Scientist: The target is an Hpt domain from Eubacteriales: MNKERYDRLTAAGIQIEEALERFMDSEAMFERFLGKFLEDETYRQLKEALEKGDIETSIMKSHTLKGVTGNLSMKPLYQLTSRQVELLRAGQLEEARELMADIDRAYEETAGALKE

The starting nanobody, numbered sequentially along its chain, is: EVQLLESGGGEVQPGGSLRLSCAASGFTFEVIISSWYRQAPGKQREWVSVIDSGGYTLYAESVKGRFTISRDNAKNTLYLQMSSLRAEDTAVYYCAKLAPDPDSDDGELSSYWGQGTLVTVKP

Backbone model:
Amino acid sequence: MNKERYDRLTAAGIQIEEALERFMDSEAMFERFLGKFLEDETYRQLKEALEKGDIETSIMKSHTLKGVTGNLSMKPLYQLTSRQVELLRAGQLEEARELMADIDRAYEETAGALKE
Amino acid sequence: EVQLLESGGGEVQPGGSLRLSCAASGFTFEVIISSWYRQAPGKQREWVSVIDSGGYTLYAESVKGRFTISRDNAKNTLYLQMSSLRAEDTAVYYCAKLAPDPDSDDGELSSYWGQGTLVTVKP
Repeated sequence: MNKERYDRLTAAGIQIEEALERFMDSEAMFERFLGKFLEDETYRQLKEALEKGDIETSIMKSHTLKGVTGNLSMKPLYQLTSRQVELLRAGQLEEARELMADIDRAYEETAGALKE
Repeated sequence: EVQLLESGGGEVQPGGSLRLSCAASGFTFEVIISSWYRQAPGKQREWVSVIDSGGYTLYAESVKGRFTISRDNAKNTLYLQMSSLRAEDTAVYYCAKLAPDPDSDDGELSSYWGQGTLVTVKP
């Protein structure tokens, strides 16, 4: 990973050193999983489930996105999806929908940094 | 409990071949990444090869073309086929796997390591 990419991902809130420890110091595997994140449908499916008011699917997708972003050390998204899971499990659908605007911004910043 | 048991190490002449095995047990969830590492005396541990759950493989430049990682999912066994062995390949070889921690609510990934198996390439 070159310095420009390192700085860009760090500025987007990715804690790269934490993630590399989890990936057994393999930059190659970390980069591969960052690429898989860009192809993952969970974010889109979460948005759709929230729009439909499908609470059960919303919990499942928010929890999955929390896990994925936690494992990639994408801290802003991890924190927001953690909060959204709590809201959804407490039955607070409208607050979870309101939080989605923040998740959208964090997702766009993170995905944008990954793409360059 | 997760256990990784390496075998197949031993002494071999330069240019020889060995096949390392790593038998895995105790994983609740699918292993995401399976890897081989090695540590020569007095040196830092270094990555050798990796295979992901989809079968995608990568190799360190120093072993590329000489070593082949593979797995047998039915036997929960990871392999490292080593050929054209050289003195610099002498090391303890470790199996390592990355998988979801069964005690985590969020599928947090944890690394698991075997005890190692010694490969000695004689001068």

Colleague: All the structures and binding effects here come from computation rather than measurement.

Scientist: What does Leu109Tyr do in the binder's CDR3?

Colleague: It is predicted to stabilize the complex. Leucine lies against the target's Arg22 and Asn71, with a backbone hydrogen bond to Asn71. Tyrosine keeps all that and reaches target Phe23, probably helped by its broad ring. Binder Glu108 also gains a salt bridge to Arg22. This becomes the working design.

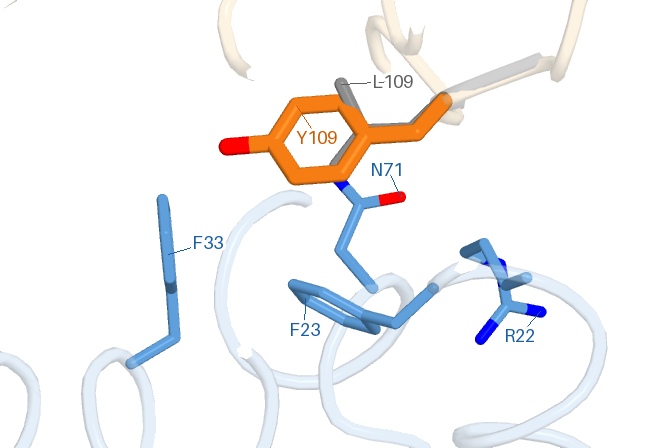
Leu109Tyr near target Arg22, Phe23, Phe33 and Asn71, with the old side chain gray, the new one orange and target residues blue. Here and below, any dashes link polar atoms that lie close in one sampled model; some don't hold up in repeat predictions, and the text doesn't count them.

Scientist: And Tyr56Gln, in CDR2?

Colleague: That variant comes out behind in the prediction. Both side chains rest on the target's Arg32, and glutamine adds a hydrogen bond to it. An aromatic face against arginine may be worth more than that bond, so Tyr56 stays.

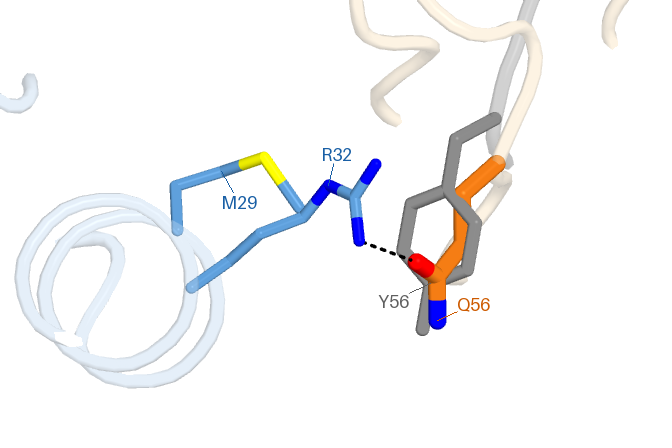
Tyr56Gln beside target Met29 and Arg32.

Scientist: What about Gly54Asp in CDR2 with Glu108Leu in CDR3?

Colleague: This variant is predicted to bind much more tightly. Where glycine has no stable contact, aspartate forms salt bridges with the target's Arg32 and Lys36. Leu108 gives up glutamate's bridge to target Arg22 and settles against Gly70 and Asn71 on a target helix. Charge pairing, nonpolar packing or both could account for the gain. Both mutations join the working design.

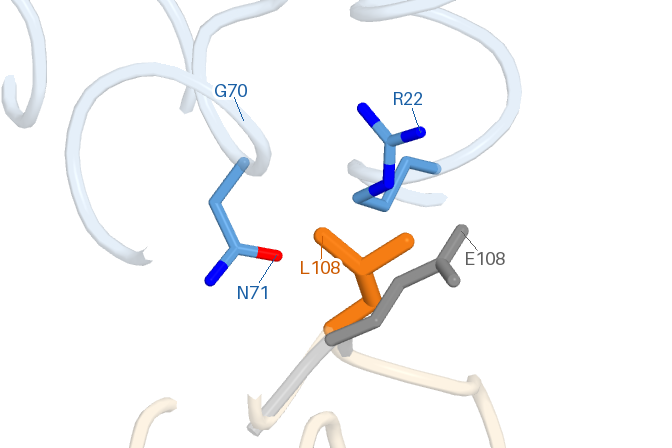
Glu108Leu with target Arg22, Gly70 and Asn71.

Scientist: How does Ile33Val in CDR1 fare alongside Tyr56Phe?

Colleague: They come out about level in the prediction, and neither is kept. The shorter valine loses target Phe23 but still touches Met29 and Phe33. Phenylalanine stays on target Arg32, which suggests that the hydroxyl of binder Tyr56 matters little, though the mutations could offset each other.

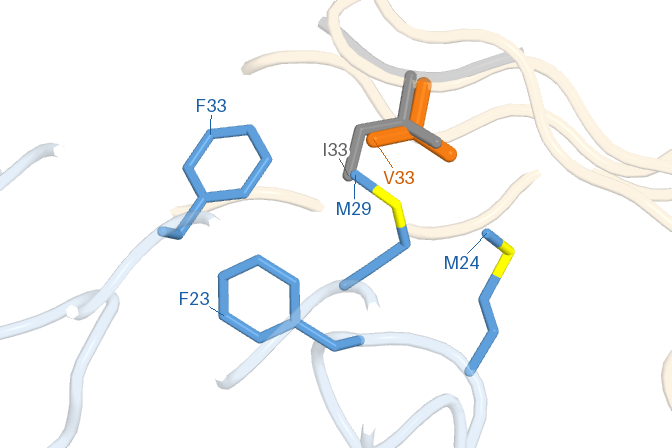
Ile33Val among target Phe23, Met24, Met29 and Phe33.

Scientist: Suppose we combine Ser35Val in CDR1 and Leu98Val in CDR3?

Colleague: The pair is predicted to destabilize the complex and is dropped. Val35 packs against the target's Met24, which serine only grazes, and binder Tyr37 packs there too. Position 98 switches from target Phe23 to Met24. More contact with the methionine may not repay the loss at Phe23.

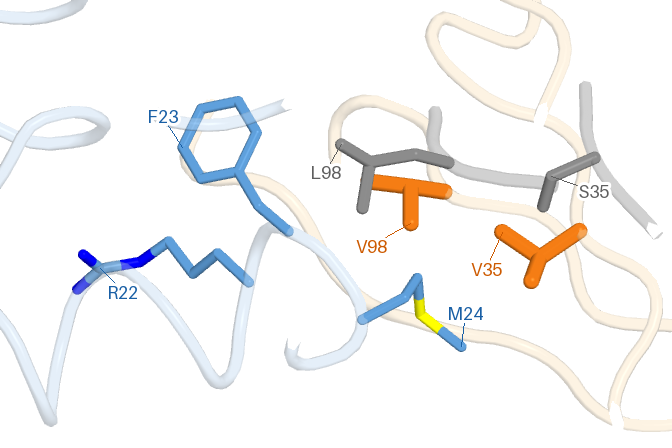
Leu98Val and Ser35Val near target Arg22, Phe23 and Met24.

Scientist: What happens with Ile33Met and Tyr109Leu?

Colleague: Binding is predicted to be weaker, so the working design stands. Methionine trades the target's Phe23 for Arg32, and leucine at 109 also lets go of Phe23. Binder Tyr37 and Ala96 pick up target Met24, but uncovering the phenylalanine plausibly costs more.

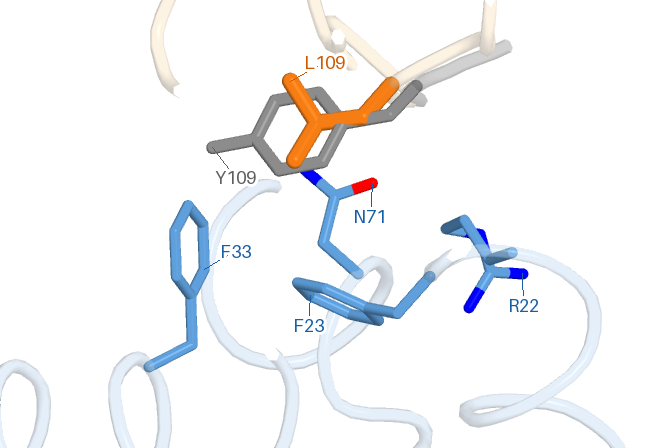
Tyr109Leu with target Arg22, Phe23, Phe33 and Asn71.

Scientist: And Ser111Tyr, in CDR3?

Colleague: It comes out far behind in the prediction. Either residue touches the target's Met24, and binder Tyr37 gains packing there, but binder Tyr109 loses target Phe23. The bulky ring may disturb its neighbors, and serine is retained.

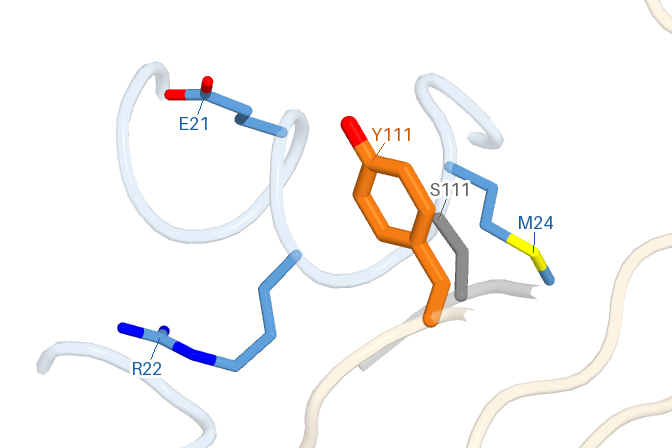
Ser111Tyr near target Glu21, Arg22 and Met24.

Scientist: What do Val31Ile and Ile32Pro do in CDR1?

Colleague: Together they are predicted to destabilize the complex greatly, and are left out. Position 31 has no lasting target contact either way, position 32 stays on target Phe33, and binder Tyr109 even gains Phe33. The contacts don't explain the result, though proline might distort the loop by restricting its backbone.

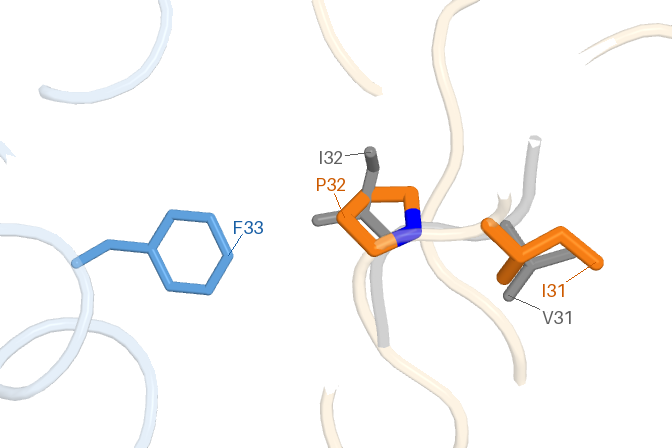
Ile32Pro and Val31Ile with target Phe33.

Scientist: How about Ala96Leu and Asp106Tyr, both in CDR3?

Colleague: That variant is predicted to bind far more weakly and is set aside. Leu96 presses on target Met24, which alanine only brushes. Tyr106 spreads over the target's Lys66, Gly67, Gly70 and Tyr78, but lacks aspartate's salt bridge to Lys66 and hydrogen bond to Tyr78. Binder Leu108 also shifts from target Gly70 to Arg22. Either mutation could be responsible.

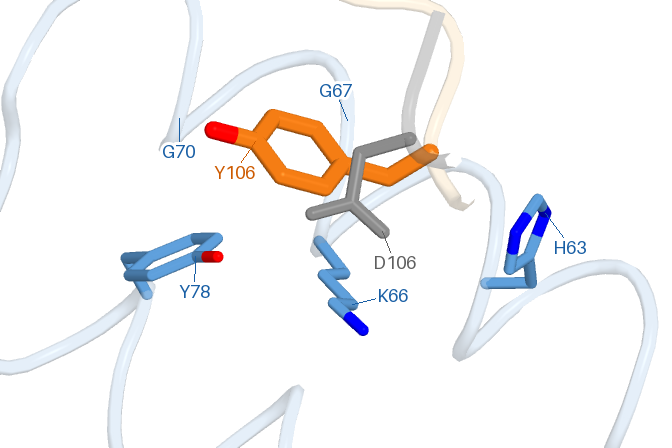
Asp106Tyr among target His63, Lys66, Gly67, Gly70 and Tyr78.

Scientist: And Ala96Leu alone?

Colleague: It comes out behind in the prediction, so alanine stays. Leucine again makes fuller contact with target Met24, while binder Leu98 loses target Phe23, perhaps through crowding. The setback is smaller than the pair's, implying that Asp106Tyr carries its own cost.

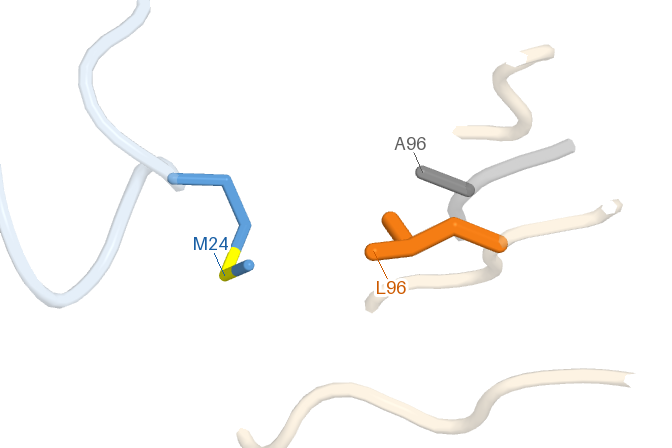
Ala96Leu beside target Met24.

Scientist: What of Asp105Glu with Ser110Lys, also in CDR3?

Colleague: They are predicted to stabilize the complex, and both enter the working design. Asp105 hardly reaches the target's His63, whereas Glu105 makes a backbone hydrogen bond to it and a salt bridge to target Arg89. Binder Asp106 also bonds to His63, and binder Tyr37 packs against target Met24. Neither residue at 110 holds a target contact. Glutamate's extra reach is a plausible cause, but lysine could contribute indirectly.

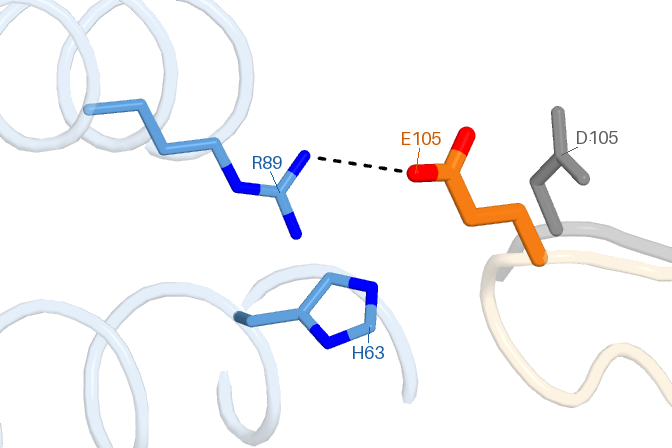
Asp105Glu with target His63 and Arg89.

Scientist: What does Tyr109Phe do?

Colleague: Predicted binding is essentially unchanged, and tyrosine stays. Phenylalanine covers the same target residues, Arg22, Phe23 and Asn71, and keeps the backbone hydrogen bond, although binder Asp52 slips off target Met29. The ring seems to matter more than its hydroxyl.

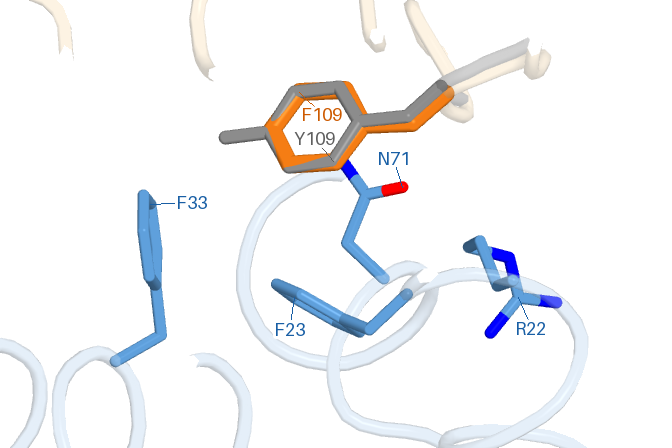
Tyr109Phe near target Arg22, Phe23, Phe33 and Asn71.

Scientist: And Asp106Leu?

Colleague: It is predicted to destabilize the complex severely. Leucine touches the target's Lys66, Gly67 and Tyr78, but cannot reproduce the salt bridge to Lys66 or the hydrogen bonds to His63 and Tyr78. Backbone hydrogen bonds from binder Glu105 to target His63 and binder Gly107 to target Asn71 vanish too. Aspartate appears to anchor this stretch of loop, and it is kept.

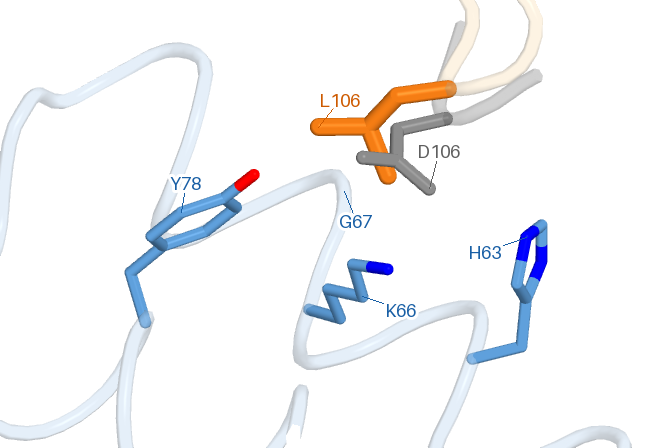
Asp106Leu with target His63, Lys66, Gly67 and Tyr78.

Scientist: How do Leu98Phe and Tyr109Lys fare together?

Colleague: They fall far behind in the prediction and are discarded. Phe98 leaves the target's Phe23 and Met24 for Arg22. Lys109 merely skims Arg22, losing tyrosine's hold on Phe23 and Asn71. The binder shifts: its Asp52 moves from target Met29 to Phe33 and Lys36, its Leu58 meets Met29, and its CDR3 loses the hydrogen bonds to target His63. Lost nonpolar packing and a positive charge near arginine could both contribute.

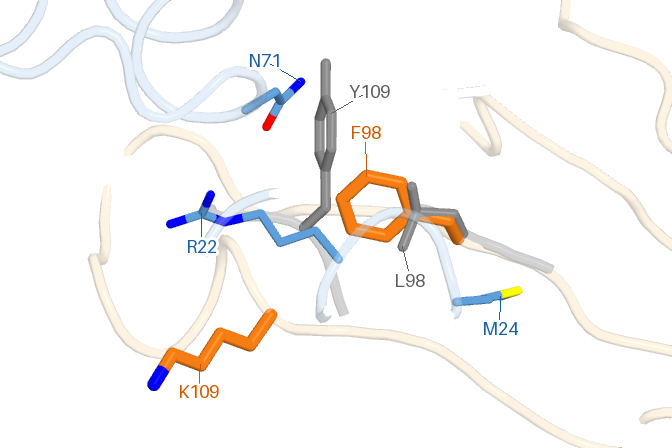
Tyr109Lys and Leu98Phe near target Arg22, Met24 and Asn71, with the old binder laid onto the new pose.

Scientist: What about Ile33Met with Asp106Met?

Colleague: Much weaker binding is predicted, so neither is adopted. Met33 keeps the target's Met24 and Met29 but loses Phe23 and Phe33. Met106 lies against target Lys66 and Tyr78 without aspartate's salt bridge or hydrogen bonds. That fits a need for aspartate at 106, although the loss at 33 may share the blame.

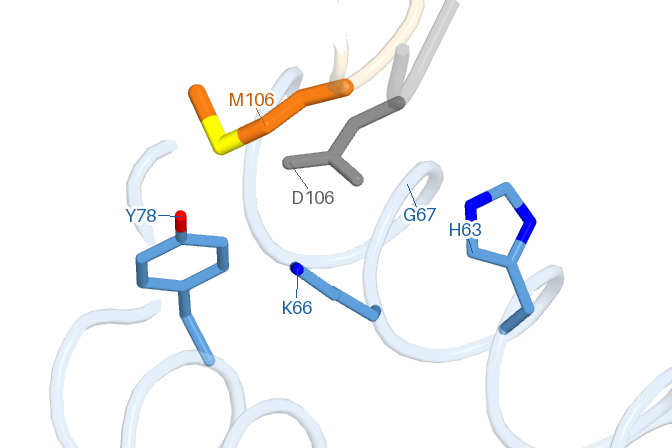
Asp106Met among target His63, Lys66, Gly67 and Tyr78.

Scientist: And Leu58Glu, in CDR2?

Colleague: It comes out roughly even in the prediction and isn't carried forward. Leucine touches the target's Ala28, while glutamate finds no steady partner. Binder Tyr56 replaces binder Asp52 against target Met29. The Ala28 contact seems to count for little.

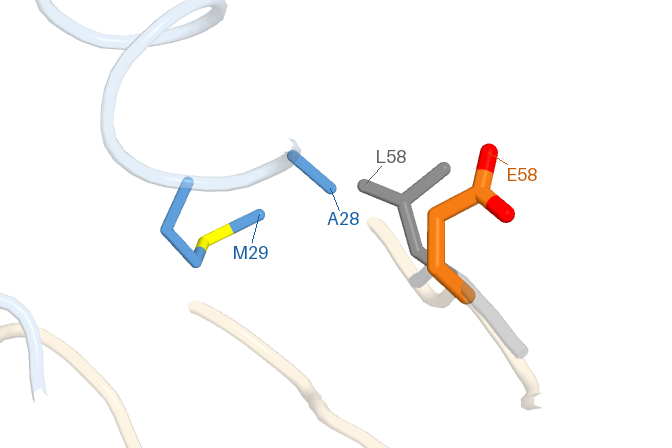
Leu58Glu beside target Ala28 and Met29.

Scientist: What happens with Ile33Tyr?

Colleague: This variant is predicted to bind more tightly and becomes the working design. Tyrosine keeps isoleucine's packing against the target's Phe23, Met24, Met29 and Phe33, and adds a hydrogen bond to the backbone of Phe23. Binder Ala96 takes over packing on Met24 from binder Tyr37, while binder Asp52 and Leu58 lose target Met29 and Ala28, respectively. Covering the nonpolar patch while satisfying a backbone group probably outweighs those losses.

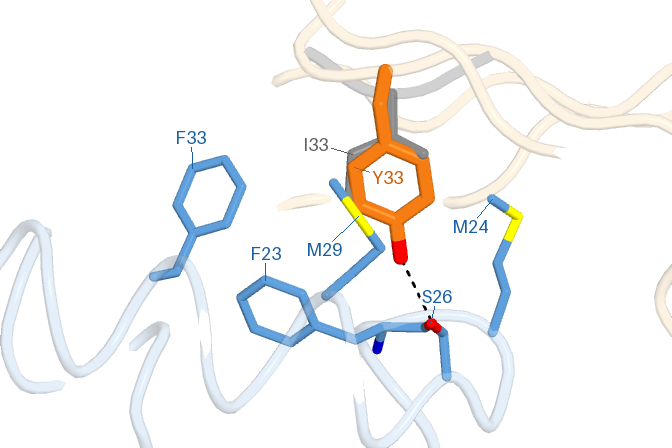
Ile33Tyr among target Phe23, Met24, Ser26, Met29 and Phe33.

Scientist: How about Leu108His?

Colleague: It is predicted to destabilize the complex, so leucine remains. Leucine sits against the target's Gly70 and Asn71, whereas histidine makes only glancing contact with Asn71 and Tyr78. The more polar, rigid ring may fit less well on the helix surface that glycine leaves open.

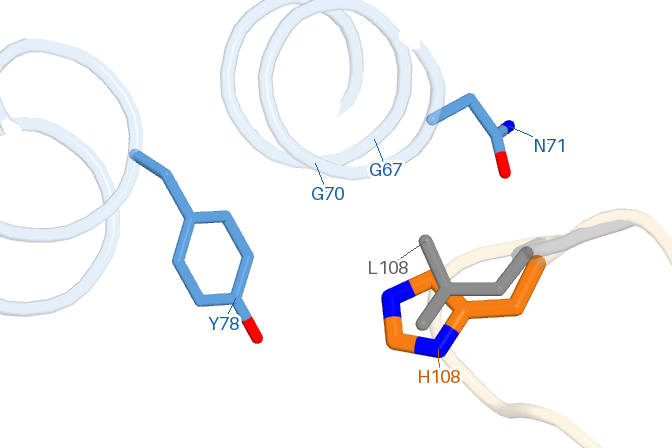
Leu108His near target Gly67, Gly70, Asn71 and Tyr78.

Scientist: And Tyr56Glu with Asp106Trp?

Colleague: That pair comes out far behind in the prediction, with a binding pose too uncertain to assign new contacts. It removes the ring on target Arg32 and the carboxylate that engages target Lys66 and Tyr78. Either loss might matter, and neither mutation is kept.

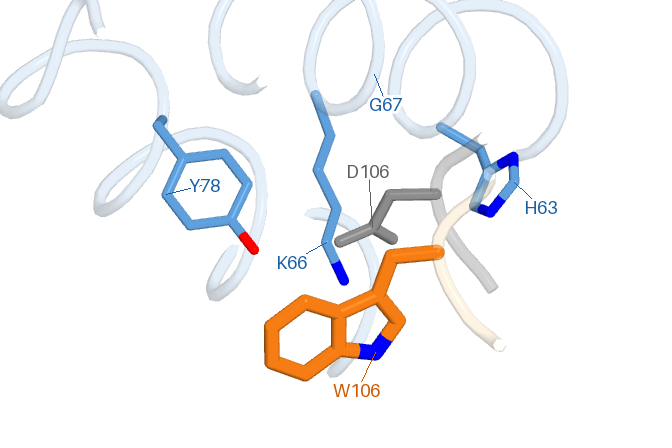
Asp106Trp with target His63, Lys66, Gly67 and Tyr78.

Scientist: Which design ranks best overall?

Colleague: The one carrying Ile33Tyr, Gly54Asp, Asp105Glu, Glu108Leu, Leu109Tyr and Ser110Lys. It is predicted to bind far more tightly than the starting nanobody, and its interface is modelled with confidence. Its sequence is: EVQLLESGGGEVQPGGSLRLSCAASGFTFEVIYSSWYRQAPGKQREWVSVIDSDGYTLYAESVKGRFTISRDNAKNTLYLQMSSLRAEDTAVYYCAKLAPDPDSEDGLYKSYWGQGTLVTVKP

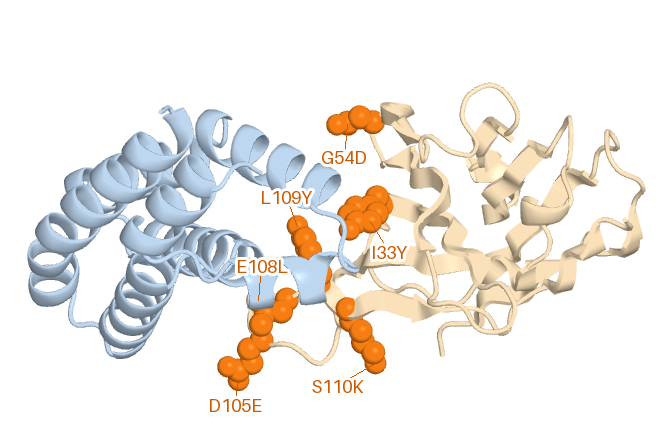
The whole final complex, with the target pale blue, the binder pale orange and side chains that differ from the start as orange spheres.

Scientist: So what does this target want from a binder?

Colleague: The predictions favor covering its nonpolar patch of Phe23, Met24, Met29 and Phe33. On the binder, that means tyrosine at 33 for packing and a hydrogen bond, tyrosine or phenylalanine at 109, and probably leucine at 98. Binder Ile32 and Val50 and framework residues Tyr37 and Trp113 complete that surface.

Around the patch, they favor acidic groups facing the target's basic residues. Binder Asp106, opposite target Lys66, is the clearest case, since every variant replacing it falls far behind. Binder Asp52 and Asp54 pair with target Arg32, and Asp54 also with Lys36. An aromatic ring at 56 suits Arg32, and leucine at 108 suits target Gly70 and Asn71. Binder Glu105 keeps its backbone bond to target His63, but its bridge to Arg89 is absent from the final model, and its benefit is never separated from that of Lys110.

The predictions argue against bulky residues at 96 and 111, glutamine at 56, histidine at 108, and possibly proline at 32 and lysine at 109. They also discourage adding contact with the target's Met24 at the expense of its Phe23.